Mutations in a minibinder against a WYL domain-containing protein

The target is a WYL domain-containing protein from Desulfosporosinus: MKVIMDPIEMIAWFEIPGTPRPIRFRHGGSVVKVEMIHRISEEKIAGNRMKVYECQSEIHGQMRRFQLKYELQTCKWFLWKI

The starting minibinder is: NNEYELETEIFEPENMEELIEALRKIAEKLLADVPEKIKADVREFLEGFIEDVKKAGPRPIMITLPGQIVKLNIDKNGKIIFERKRKKQ

Modelled complex:
Amino acid sequence: MKVIMDPIEMIAWFEIPGTPRPIRFRHGGSVVKVEMIHRISEEKIAGNRMKVYECQSEIHGQMRRFQLKYELQTCKWFLWKI
Amino acid sequence: NNEYELETEIFEPENMEELIEALRKIAEKLLADVPEKIKADVREFLEGFIEDVKKAGPRPIMITLPGQIVKLNIDKNGKIIFERKRKKQ
Repeated sequence: MKVIMDPIEMIAWFEIPGTPRPIRFRHGGSVVKVEMIHRISEEKIAGNRMKVYECQSEIHGQMRRFQLKYELQTCKWFLWKI
Repeated sequence: NNEYELETEIFEPENMEELIEALRKIAEKLLADVPEKIKADVREFLEGFIEDVKKAGPRPIMITLPGQIVKLNIDKNGKIIFERKRKKQ
């Protein structure tokens, strides 16, 4: 089963052929800077490859953990809250 | 039709000042295709990327916006290969 979510707006550093590094994205009308990336992994669901970034940032004065997913096939980014 | 258009352009700035100007021109191209209701927010968002380049120096950048996927392959000398995949109307 695919996860169907609206893609987010993202600015990332990338290195060819490497893994892109997410830097900042927009969520709920605000910009979130990606402050810490604890783990980068890859998942493949029904042939769809996704890079999964386990992240942490200060959002509205509180440290929040979240996941960013990068879909290799489309270059789209998705936000997943933990 | 949800097919995408591909656009490529090369910029060869000779110094940091010209590099930043090229990035500002690119930002305006991207903003032209951003929905009006979020254009001011996206403009502020893109200024952040330009400041990142000023501080960290040139390096490849990917930008994802509504209907647009943008890759800026910026080499150590500041040469930019701009590639945009844009959703057709």

Every structure and every effect on binding described here is a computed prediction, not a measurement.

Is I63->L + L65->Y a design I would regret ordering, in terms of binding?

Prediction: Probably; modelled binding is far worse than for the starting binder, which remains the baseline. In the binder's second strand, I63 rests against target I11 and L65 against target E9. The mutant cannot be placed reliably on the target, so there are no new contacts to compare, and neither mutation can be blamed alone.

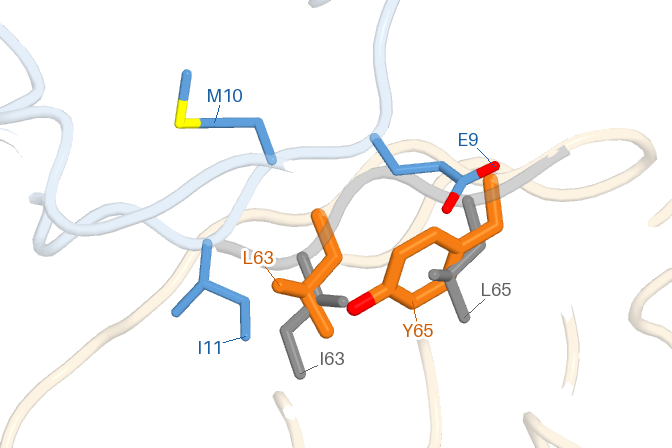
I63->L + L65->Y is laid onto the baseline pose near target E9, M10 and I11, with old side chains gray, new ones orange and target residues blue. Throughout, dashed lines are the polar contacts of just the one model drawn; a bond that most other predictions lack is treated as absent in the text.

Is F45->M expected to be affinity-enhancing or affinity-reducing?

Prediction: It is expected to be strongly enhancing. From the binder's second helix, F45 touches target E9, M10, I11, R24, F25, R26 and V31. Methionine keeps all but R24, while binder I38 settles against target E9 and R26, and binder D41 against R26. A flexible chain may fit this patch better than a rigid ring, letting its neighbors approach. This design becomes the baseline.

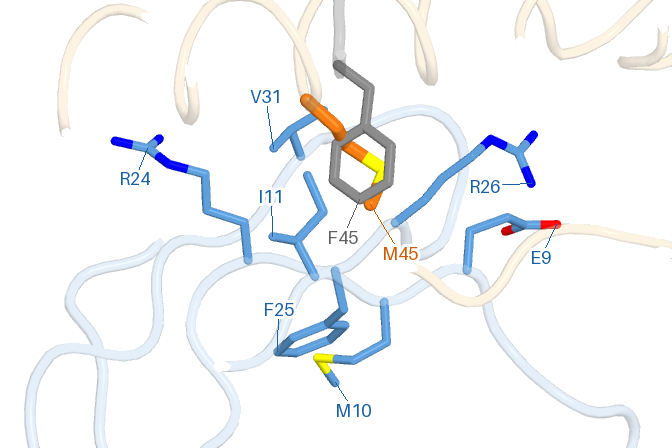
F45->M is shown among target E9, M10, I11, R24, F25, R26 and V31.

How would you summarize the binding consequence of I38->D?

Prediction: Reduced binding is expected, so the baseline stands. Binder loop residue I38 lies against target E9 and R26. Aspartate forms a salt bridge with R26 but loses E9. The charge pair apparently does not repay the lost nonpolar packing, and the acidic E9 may also repel it.

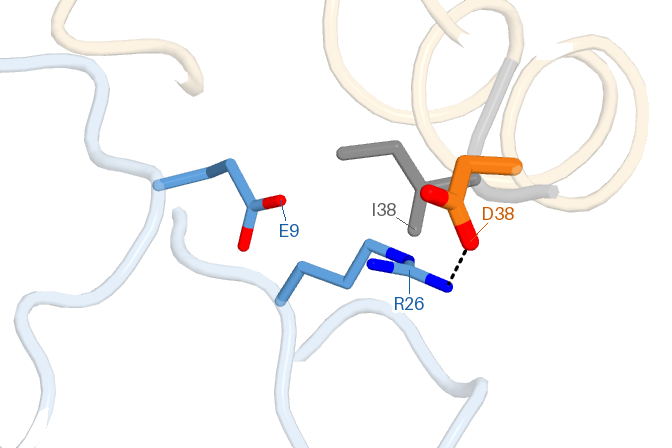
I38->D is shown with target E9 and R26.

What is the expected binding outcome of D41->E + I61->M?

Prediction: Probably diminished binding, and neither mutation is kept. On the binder's second helix, the longer glutamate still touches target R26 and G29 but lacks aspartate's salt bridge to R26. In the second strand, methionine keeps I61's contact with target W13 and adds A12. The lost bridge is a plausible cause, though the pairing leaves that open.

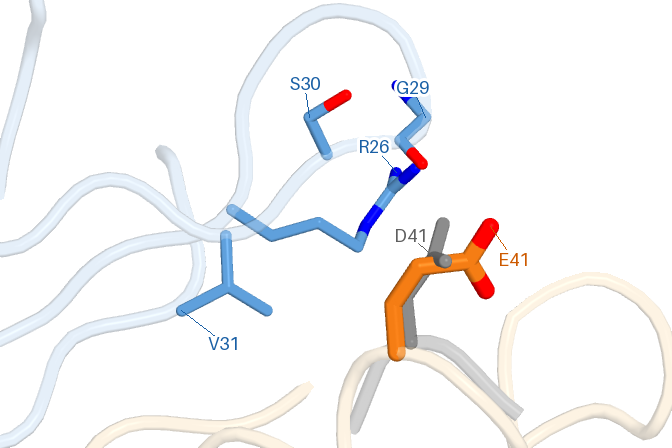
D41->E is shown with target R26, G29, S30 and V31.

Does R59->L + M62->Y reduce the binder's predicted affinity for the target?

Prediction: Yes, computed affinity falls sharply, and the baseline holds. Leucine in the binder loop touches target W13, as R59 does. Tyrosine preserves the strand's backbone hydrogen bond to target A12 and its contact with F14, but loses Y70 and C75, suggesting that the ring cannot follow methionine's path. Nearby packing also rearranges, with binder F49 leaving target I11.

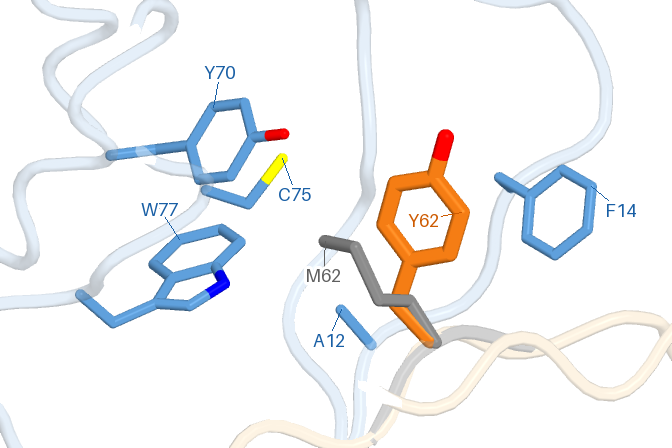
M62->Y is shown with target A12, F14, Y70, C75 and W77.

Would I regret ordering G48->W, as far as binding goes?

Prediction: Probably; modelled binding gets much worse, so glycine stays. G48, in the binder's second helix, hydrogen bonds through its backbone to target R24. With tryptophan, no dependable bound arrangement emerges. The large, rigid ring may be hard to accommodate here, but there are no contacts to confirm that.

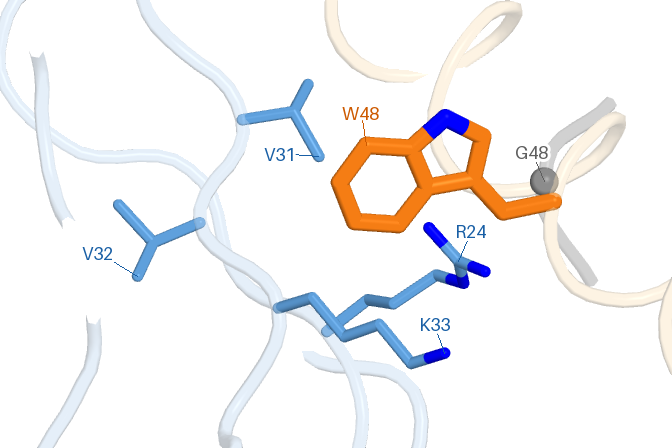
G48->W is laid onto the baseline pose near target R24, V31, V32 and K33.

Is T64->L + P66->R expected to enhance or reduce affinity?

Prediction: It is expected to reduce it, and both mutations are dropped. Leucine keeps the binder strand's backbone hydrogen bond with target M10 and reaches target K76 and W77. In the following loop, arginine replaces proline's packing against target E9 with a salt bridge. These contacts look like gains and do not explain the decline.

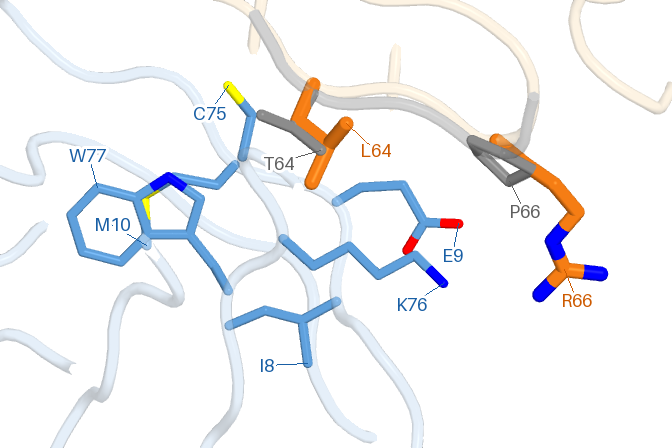
T64->L + P66->R is shown with target I8, E9, M10, C75, K76 and W77.

In brief, what is the binding consequence of I38->Y + I61->F?

Prediction: Greatly reduced binding is expected, leaving the baseline in place. Tyrosine at binder position 38 holds target R26 but loses E9, as aspartate does, while phenylalanine at 61 still meets target W13. Binder M45 shifts from target M10 and R26 toward R24. Losing E9 may matter, but either ring could contribute.

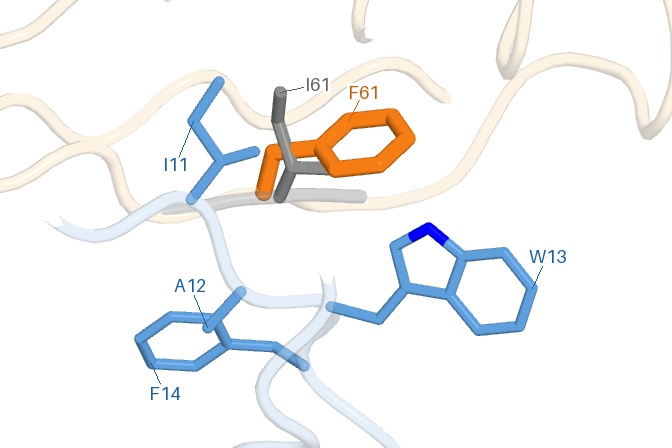
I61->F is shown with target I11, A12, W13 and F14.

What binding outcome is expected from I61->F + M62->F?

Prediction: Probably diminished binding, so the binder strand stays as it is. Binder F61 touches target I23 as well as W13. Binder F62 retains target F14, C75 and the backbone bond to A12, but gives up Y70, and binder M45 shifts toward target R24 again. Both aromatic replacements at 62 lose Y70, hinting that methionine fits better, although neither is tested alone.

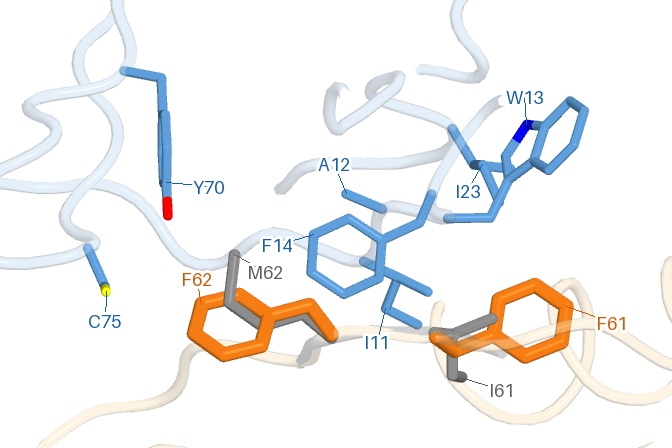
I61->F + M62->F is shown with target A12, W13, F14, I23, Y70 and C75.

Does G48->A + I61->E reduce predicted affinity for the target?

Prediction: Yes, modelled affinity drops steeply, and neither mutation is retained. In the baseline, binder G48 hydrogen bonds to target R24 and binder I61 leans on target W13; the mutant has no trustworthy placement. A charge beside that aromatic surface could be costly, but its effect cannot be separated from the alanine's.

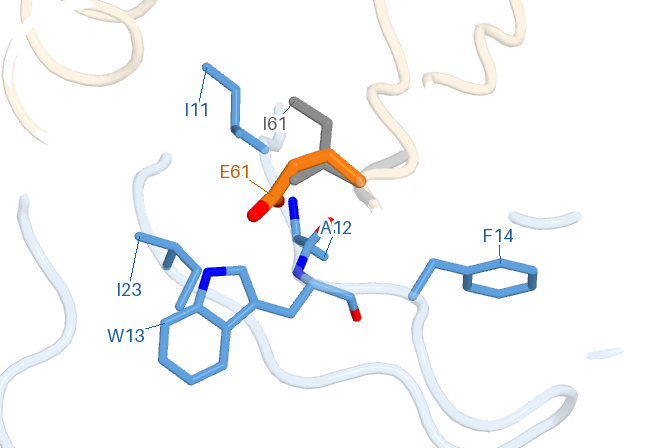
I61->E is laid onto the baseline pose near target I11, A12, W13, F14 and I23.

Is I38->N an order I would regret, binding-wise?

Prediction: Probably; computed binding gets worse, and isoleucine stays. Asparagine keeps the binder loop against target R26 but lets go of E9. Because asparagine is neutral, charge repulsion cannot be the whole story at this position. More likely, isoleucine's nonpolar branches suit the hydrocarbon stems of both charged target residues.

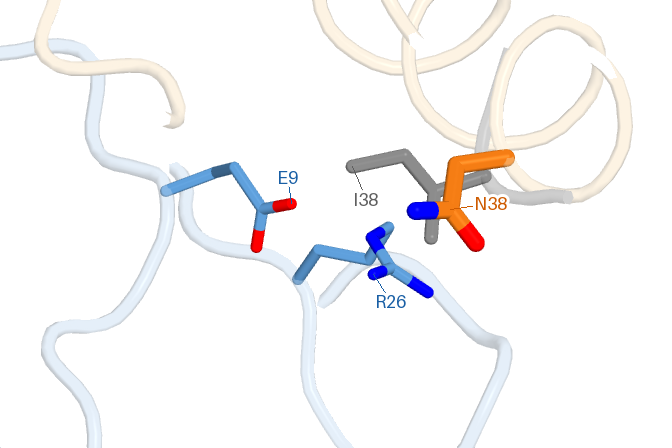
I38->N is shown with target E9 and R26.

Should I38->M + G48->K be affinity-enhancing or affinity-reducing?

Prediction: It is expected to be strongly reducing, so the baseline is unchanged. The mutations alter the binder loop beside target E9 and R26 and the binder helix beside target R24. The resulting complex is too uncertain to read contacts from. Lysine might be repelled by R24, though the loss of isoleucine may also count.

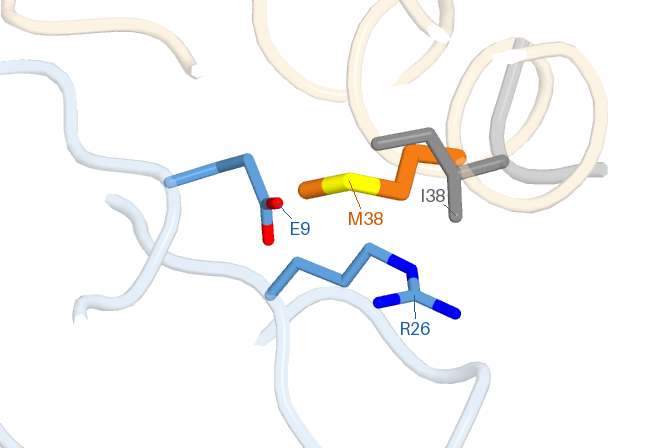
I38->M is laid onto the baseline pose near target E9 and R26.

How would you sum up the effect of P66->K on binding?

Prediction: Essentially unaltered binding is expected, and the baseline keeps proline. Lysine lies against target E9 just as proline does, without forming a salt bridge. This binder loop position therefore seems not to require proline's ring, nor to gain from a positive charge.

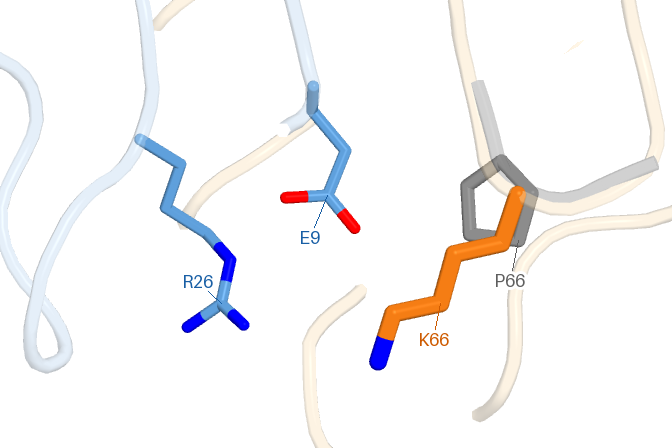
P66->K is shown with target E9 and R26.

What is the expected binding outcome of D41->L + L46->A?

Prediction: Probably much diminished binding, and the pair is set aside. Leucine at binder position 41 touches target R26, G29 and now S30, but cannot form the salt bridge to R26. Binder position 46 only grazes target I11 with either side chain. The cost may come from leaving 41 without a polar interaction, from weaker packing within the binder around 46, or both.

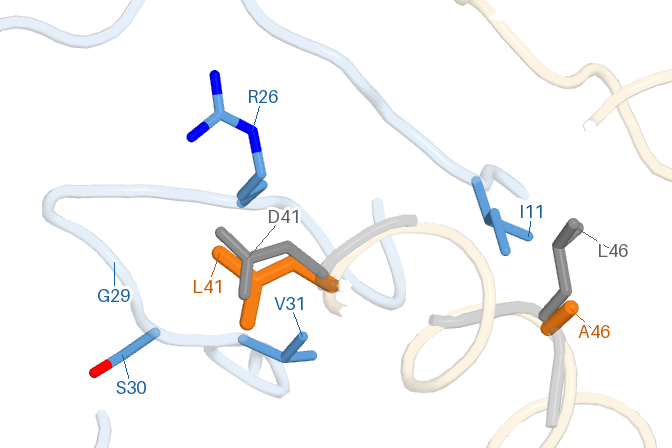
D41->L + L46->A is shown with target I11, R26, G29, S30 and V31.

Does E14->K + F49->M reduce the binder's predicted affinity?

Prediction: No, computed affinity rises, and this design becomes the baseline. Binder loop position 14 has no lasting contact with the target before or after. On the second helix, methionine rests on target I11 as F49 does. Binder G48 loses its hydrogen bond to target R24, and binder I61 leaves target W13. The contacts do not account for the gain, which could come from either mutation.

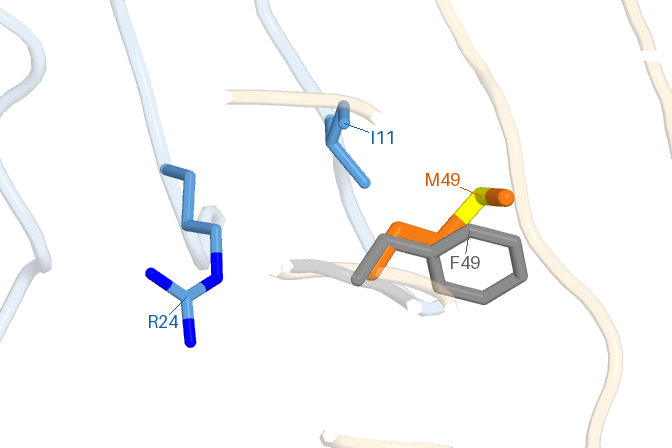
F49->M is shown with target I11 and R24.

Would I regret ordering P60->Q, in terms of binding?

Prediction: Probably; modelled binding gets worse, so proline stays. Glutamine in this binder loop keeps both the backbone hydrogen bond and the packing with target F14, and binder D52 gains a contact with target W13. The contacts offer no explanation, but proline's rigidity may help hold the loop ready to pair with the target.

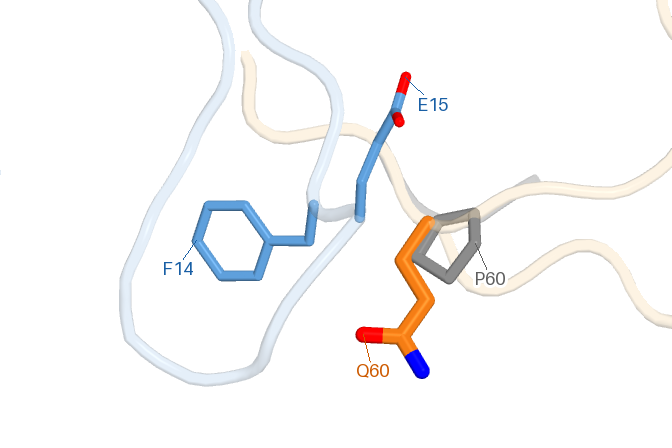
P60->Q is shown with target F14 and E15.

Is D41->T + G48->L expected to be affinity-enhancing or affinity-reducing?

Prediction: It is expected to be enhancing, and both mutations are kept. Threonine gives up the salt bridge but stays against target R26, touches S30 and hydrogen bonds to the backbone of G29. Where binder G48 only brushes target R24, leucine lies against both R24 and V31. The new hydrogen bond and nonpolar packing may together outweigh the lost bridge. Binder M45 again trades target M10 and R26 for R24, so that shift need not signal a poorer design.

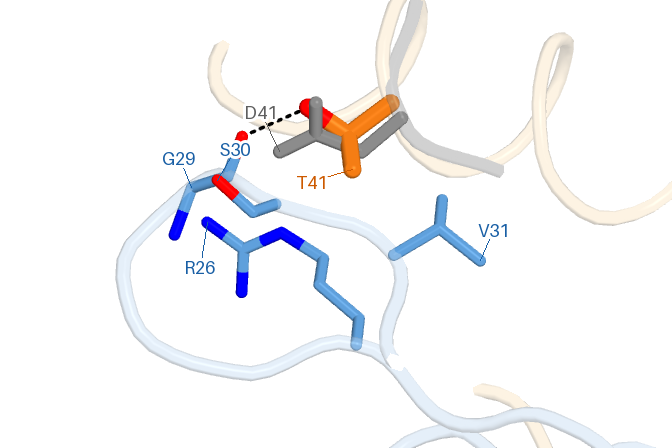
D41->T is shown with target R26, G29, S30 and V31.

The best design overall carries E14->K + D41->T + F45->M + G48->L + F49->M and is predicted to bind far better than the start, with a confidently modelled interface: NNEYELETEIFEPKNMEELIEALRKIAEKLLADVPEKIKATVREMLELMIEDVKKAGPRPIMITLPGQIVKLNIDKNGKIIFERKRKKQ

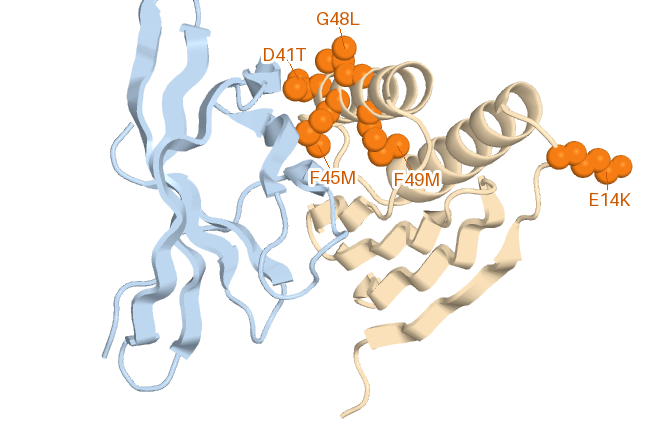
The final complex shows the target in pale blue and the binder in pale orange, with side chains that differ from the start as orange spheres.

The predictions favor a binder that covers the target's strands with flexible nonpolar side chains from its second helix. Methionine at binder position 45, over target E9, I11, R24, F25 and V31, has the clearest support. Binder T41, L48 and M49 are also favored, though each arrives with a partner mutation. Position 41 appears to want a polar interaction with target R26 or G29. Flanking these, binder I38 spans target E9 and R26, and binder D52 forms a salt bridge with target R24.

The predictions also favor keeping the backbone pairing of binder P60, M62 and T64 with target F14, A12 and M10, respectively. Proline is preferred to glutamine at 60, and methionine at 62 reaches a largely aromatic patch of target F14, P20, Y70, C75 and W77. Alongside, binder R59 pairs with target E15, while binder I63 and L65 cover target I11 and E9.

On the binder, the predictions argue against small polar residues at 38 and tryptophan at 48. Less certainly, because the evidence comes from paired mutations, they disfavor aromatic rings at 38, 61, 62 and 65, glutamate or leucine at 41, lysine at 48 and glutamate at 61. An added salt bridge or extra contact is not by itself enough to improve predicted binding.